# Comparing minibinder variants against apolipoprotein D

Human apolipoprotein D is a lipocalin that carries small hydrophobic molecules. The site considered here spans strands and loops rich in aromatic and aliphatic side chains, and an 86-residue minibinder faced it mainly with helices 1 and 3.

Target sequence: QAFHLGKCPNPPVQENFDVNKYLGRWYEIEKIPTTFENGRCIQANYSLMENGKIKVLNQELRADGTVNQIEGEATPVNLTEPAKLEVKFSWFMPSAPYWILATDYENYALVYSCTCIIQLFHVDFAWILARNPNLPPETVDSLKNILTSNNIDVKKMTVTDQVNCPKLS

Starting binder: NNGKRKLTPREDYEIKEKIFGVLEEIFSIFYSAAGRGVPLSRKEERKMLRKIEELRRLLNKLNLTPEIERLAERLLDFLERVARAR

This is the structural model for those sequences.
Amino acid sequence: QAFHLGKCPNPPVQENFDVNKYLGRWYEIEKIPTTFENGRCIQANYSLMENGKIKVLNQELRADGTVNQIEGEATPVNLTEPAKLEVKFSWFMPSAPYWILATDYENYALVYSCTCIIQLFHVDFAWILARNPNLPPETVDSLKNILTSNNIDVKKMTVTDQVNCPKLS
Amino acid sequence: NNGKRKLTPREDYEIKEKIFGVLEEIFSIFYSAAGRGVPLSRKEERKMLRKIEELRRLLNKLNLTPEIERLAERLLDFLERVARAR
């Protein structure tokens, strides 16, 4: 995560977003570093629940070879903005924004999360996701250009270790 | 705030950088507990409450508008409630 002065940027999100095409497994390729992602082979699985929410299963492989995981639920903020979701992982924490800025559904996704703090600061997160544990460098660069074009700093982004990663679920 | 001396831009920046460090620690504690699927342990709660008080002290050094002061108080109260949740 990264803390900044001022309010959250408002980048455009994926037009005509279809959550049904977005379901399934996504591998994390790059991210703004977070305190809650410490392993390798970081991956997410999204599936529909009977109540219309999205089940979120985030997994990572620890250094000792064990799998660490957390479950959550994603819900659209409103029906007119399907690419803007909220994810809730625990009853004692607030939901986090989950905005799909760009995706082709079959290869890549760019995800952004920003929270305003007392109208004075903001904290943001960003993820580059892929259907495979790799993504062409030119694609990564194009996604980073979307971020920088919207005044989102990419200099802190780091590569996630996806070498020889199995499917964890 | 009429009761506070005017901060230089350097002083304002330095206080805000310290605030970001404290917020980072607060987020780290909360997200660690969320990853385990349980509320804060008693040790984590005590550390969190100390960090929340440090955040309060730093925010009080800034020249905030009354509206921002109200939002800051609500944020601090919220963080304490989450820290104590069982």

All structures and binding outcomes here were computed, not measured. Each trial mutated the running best, initially the starting binder, and was compared with it.

## Trial 1: A34M+F78M

Predicted binding under A34M+F78M was preserved. On helix 1, A34 had only grazed the target, whereas the longer methionine reached target F36 and F89. On helix 3, M78 gave up the contact F78 had made with target P94. The gain and loss may have cancelled, and neither mutation was kept.

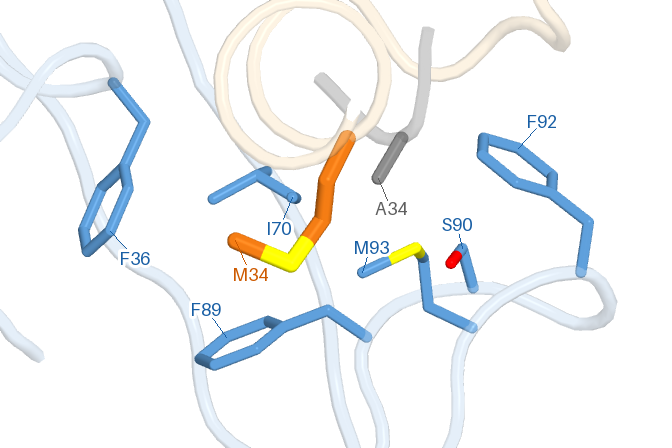
A34M, with the old side chain gray, the new one orange, and target residues including F36, F89 and M93 blue. The close-ups each come from a single predicted structure, whose polar contacts are dashed; some don't hold up in repeat predictions, and the text doesn't count them.

## Trial 2: F27Y+A34M

The F27Y+A34M variant was predicted to bind about as tightly as the running best. The helix 1 ring at position 27 stayed against target F3 and exchanged target V123 for I117. M34 lay against target M93 this time, while binder K16 lost target L5 and F121. The starting binder remained the running best.

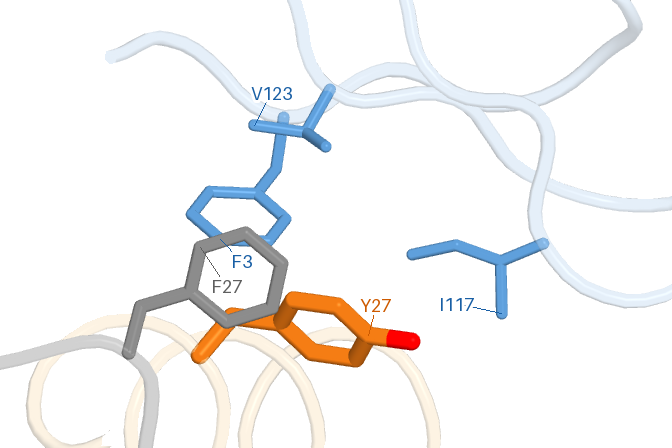
F27Y beside target F3, I117 and V123.

## Trial 3: F20I

F20I is worth a look, because it improved predicted binding. At this helix 1 position, isoleucine touched the same target residues as phenylalanine: F3, H4, L5 and F121. Nearby, binder Y13 gained target L5 and binder L23 gained target F121, although some more distant contacts disappeared. The smaller, branched side chain may have let its neighbors settle closer. F20I was carried forward.

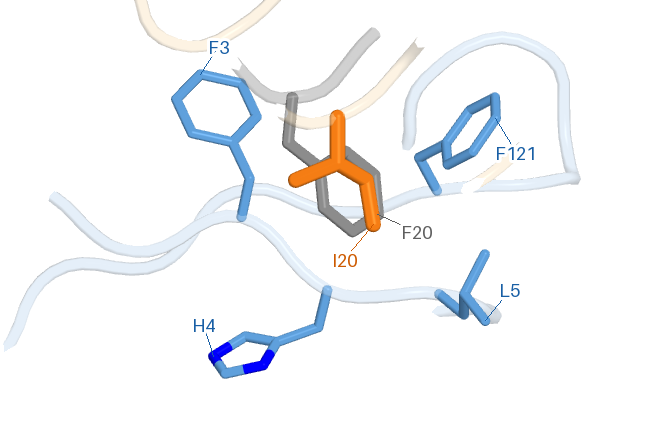
F20I among target F3, H4, L5 and F121.

## Trial 4: Y31Q

Y31Q probably weakened binding, going by the prediction. The helix 1 tyrosine had rested against target Q1, F36 and F125. Glutamine kept F36 and hydrogen-bonded to target Q1 and T35, but lost F125. Polar bonds may have been a poor exchange for nonpolar packing, and Y31 stayed.

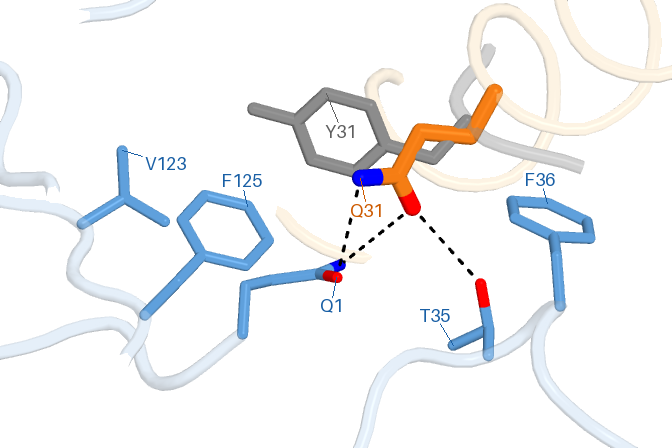
Y31Q with target Q1, T35, F36 and F125.

## Trial 5: E24W+L75W

Modelled binding under E24W+L75W was probably impaired. On helix 1, W24 kept target F3 and added T35; on helix 3, W75 kept target I118 and added I117. However, binder I20 lost target H4, binder L71 lost target I118, and binder E67 lost its hydrogen bond to target Q119. The bulky rings may have displaced their neighbors. Both were dropped.

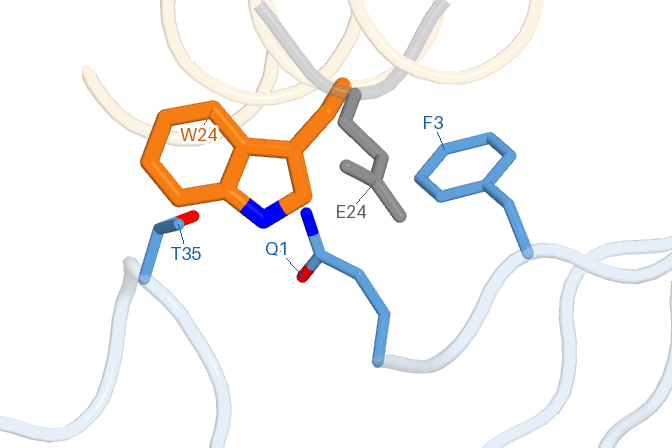
E24W near target Q1, F3 and T35.

## Trial 6: S28N

The S28N variant was expected to bind about as tightly as the running best. Serine, on helix 1, had only brushed target Q1 and T35, while asparagine hydrogen-bonded to the first and leaned on the second. Such a bond may only repay the cost of shedding water. S28 was retained.

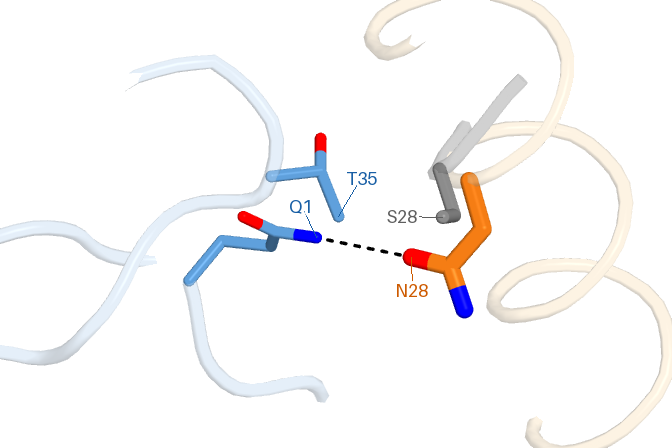
S28N next to target Q1 and T35.

## Trial 7: Y31M+S32K

Y31M+S32K merits a look, because it hardly moved predicted binding. Of the tyrosine's target partners, M31 kept only F36, and K32 lost the serine's faint contact with target T35. Binder F27 picked up target F36 and F125, which may have compensated. The pair was not kept.

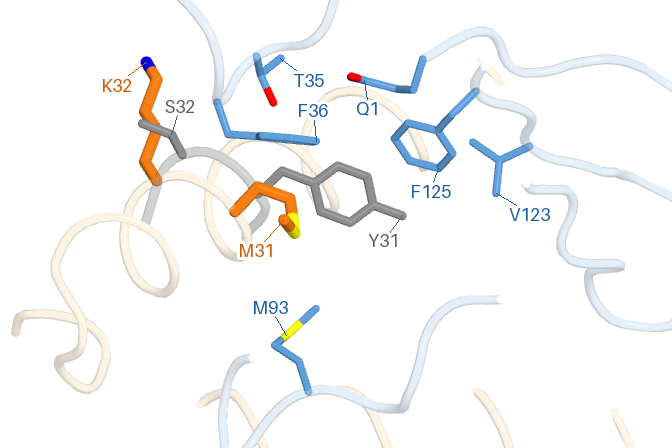
Y31M+S32K with target residues including T35, F36 and F125.

## Trial 8: E17M+V38E

E17M+V38E strengthened binding slightly, according to the prediction. On helix 1, glutamate had barely reached target L5, whereas methionine settled against it, a sensible nonpolar pairing. In the binder's loop, V38 had made no lasting contact and E38 only skimmed target F92. The contacts point toward M17, but neither mutation was tested alone. Both joined the running best.

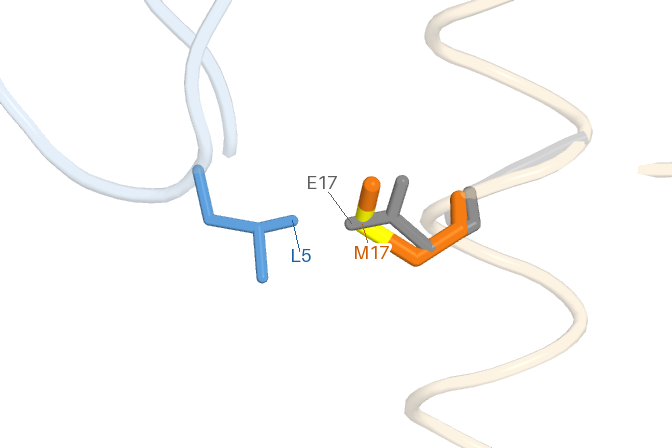
E17M beside target L5.

## Trial 9: S28A+A72K

Computed binding under S28A+A72K was preserved. Like serine, A28 only grazed target T35, and position 72 on helix 3 stayed at the fringe of target I118 as either alanine or lysine. Neither position appeared to contribute much, and the running best stood.

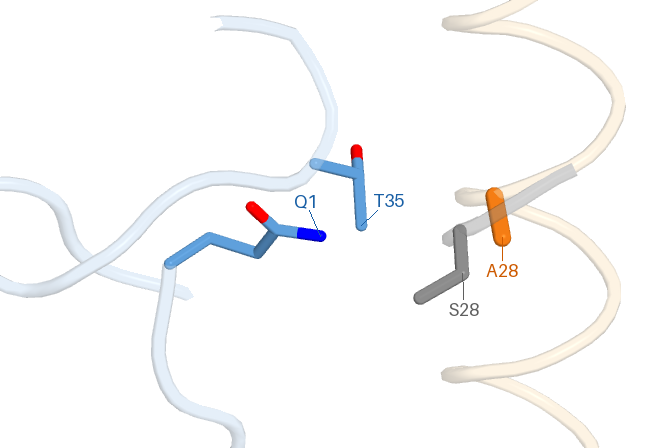
S28A near target Q1 and T35.

## Trial 10: F27Y+S28D

The F27Y+S28D complex was modelled as about equal in strength to that of the running best. Y27 kept target F3 and added I117. D28 turned the serine's glancing contacts into a hydrogen bond with target Q1 and packing against T35. The contacts do not explain why these additions brought no benefit. Neither mutation was adopted.

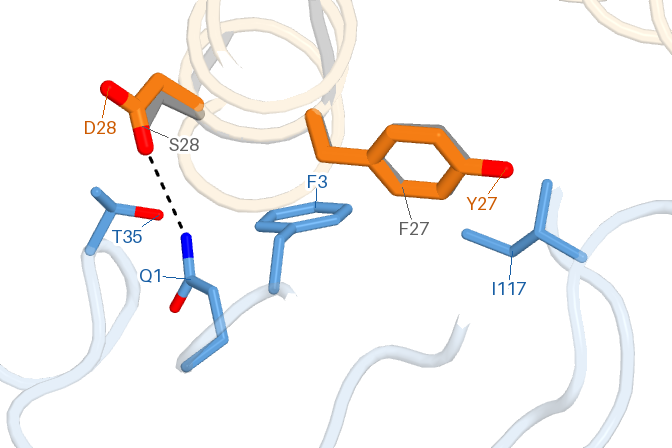
F27Y+S28D with target Q1, F3, T35 and I117.

## Trial 11: E24W

E24W is worth examining alone, because it impaired predicted binding. Tryptophan kept the glutamate's contact with target F3 and added Q1 and T35, while binder Y31 lost target Q1. Crowding or the loss of negative charge could be responsible, and either may also have contributed in trial 5. E24 stayed.

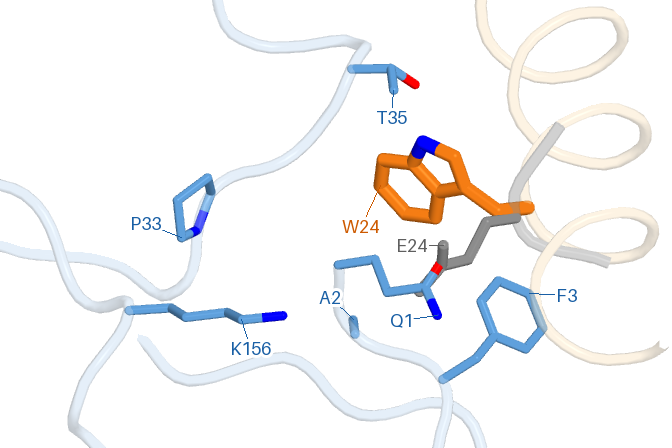
E24W with target residues including Q1, F3, T35 and K156.

## Trial 12: M17F

M17F weakened binding in the prediction. Phenylalanine touched target L5 as methionine had, but binder Y13 lost its own contact with that leucine. A rigid ring may share this small surface less easily than a flexible chain. M17 was retained.

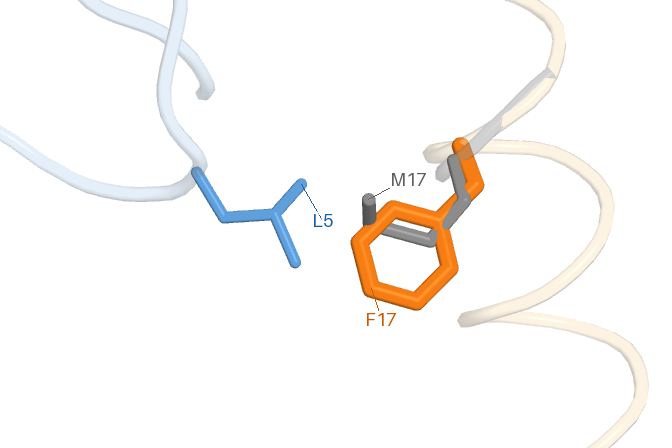
M17F next to target L5.

## Trial 13: F30M+A34M

Predicted binding under F30M+A34M was improved. On helix 1, M30 preserved the phenylalanine's contact with target M93, while M34 replaced the alanine's faint contacts with packing against target F36, F89 and M93. Binder S28 also gained a hydrogen bond to target Q1.

A34M had brought no net gain in two earlier pairings. A flexible neighbor at position 30 may have helped it fit, though the background had also changed and credit cannot be divided. Both mutations were carried forward.

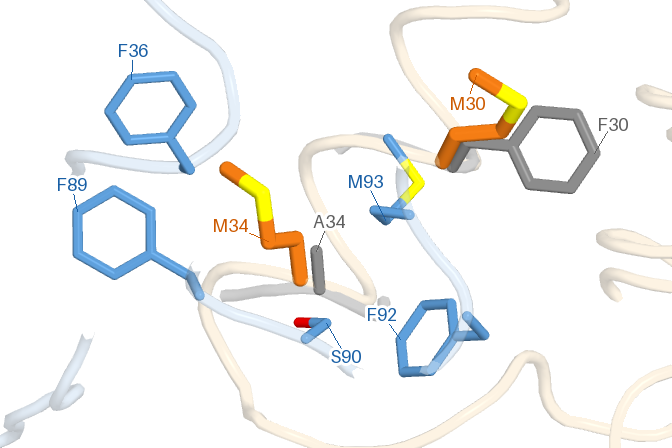
F30M+A34M among target F36, F89, F92 and M93.

## Trial 14: S28D+Y31F

The S28D+Y31F variant was computed to bind about as tightly as the running best. D28 kept the hydrogen bond to target Q1 but lacked the backbone bond to T35. F31 held all the tyrosine's target partners (Q1, F36, M93 and F125) and added T35, suggesting that the hydroxyl was dispensable. The running best was unchanged.

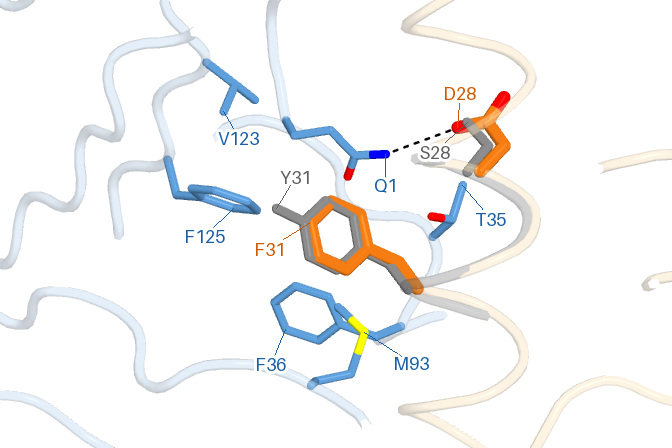
S28D+Y31F with target Q1, T35, F36, M93 and F125.

## Trial 15: F27W

F27W deserves a look, because it left predicted binding about level. Tryptophan kept target F3 and I117 and reached V123. Binder E24 gained a salt bridge with target K156, but binder M17 lost target L5. The larger ring seemed to fit without net benefit, and F27 stayed.

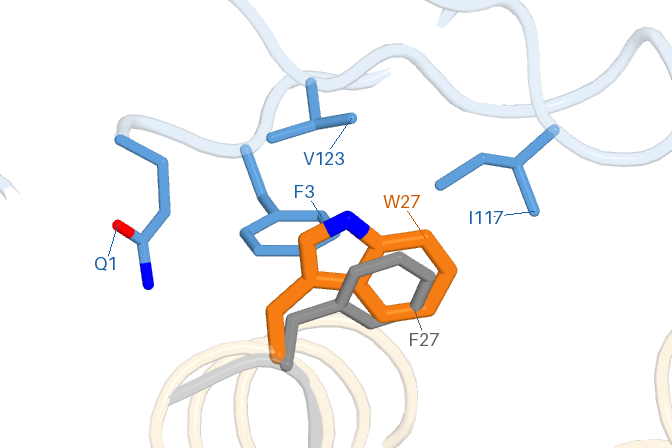
F27W beside target F3, I117 and V123.

## Trial 16: P39T+I68L

P39T+I68L left binding essentially unchanged, judging by the prediction. In the binder's loop, T39 kept target F92 and added W91. On helix 3, L68 kept target L120 and added Q119. Lost hydrogen bonds to target Q1 and Q119 may have offset this packing, and neither mutation was kept.

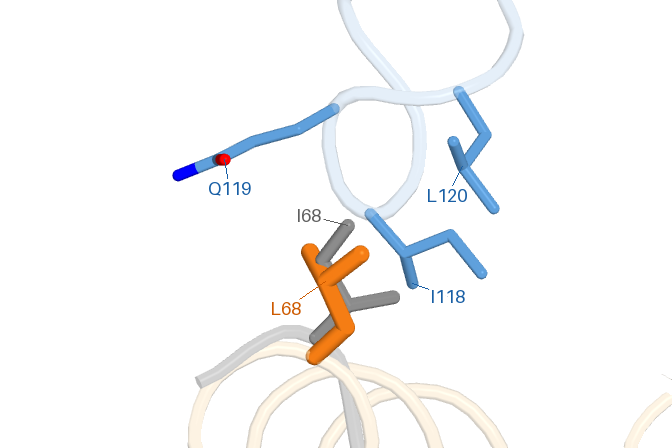
I68L near target I118, Q119 and L120.

## The overall best design

The best design came from trial 13 and carried E17M+F20I+F30M+A34M+V38E. It was predicted to bind far better than the starting binder, with a confidently modelled interface.

Final binder: NNGKRKLTPREDYEIKMKIIGVLEEIFSIMYSAMGRGEPLSRKEERKMLRKIEELRRLLNKLNLTPEIERLAERLLDFLERVARAR

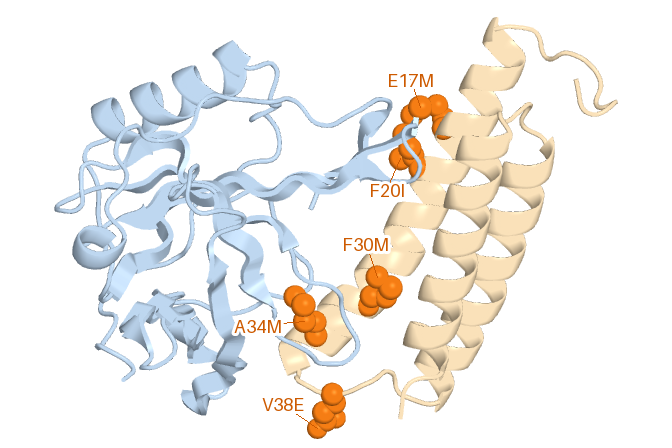
The final complex, with the target pale blue, the binder pale orange and side chains that differ from the start as orange spheres.

## What this target wants from a binder

The predictions favored a largely nonpolar face on helix 1. At one end, that meant a branched isoleucine at position 20 against target H4, L5 and F121, and a flexible methionine at 17 against target L5. At the other, methionines at 30 and 34 together covered target F36, F89 and M93.

Between them, position 27 accepted any of the three aromatic side chains tried against target F3. Position 31 suited tyrosine or, in paired trials, phenylalanine or methionine against target F36, while position 28 tolerated several small residues. Helix 3 supplied further hydrophobic contacts, with binder I68, L71 and L75 along target I118 to L120, and binder F78 and V82 against target P94 and F92.

The predictions argued against tryptophan at 24, phenylalanine at 17 and probably glutamine at 31. Extra contacts at a mutated position often brought no predicted gain, so a side chain is best judged together with what its neighbors gain or lose.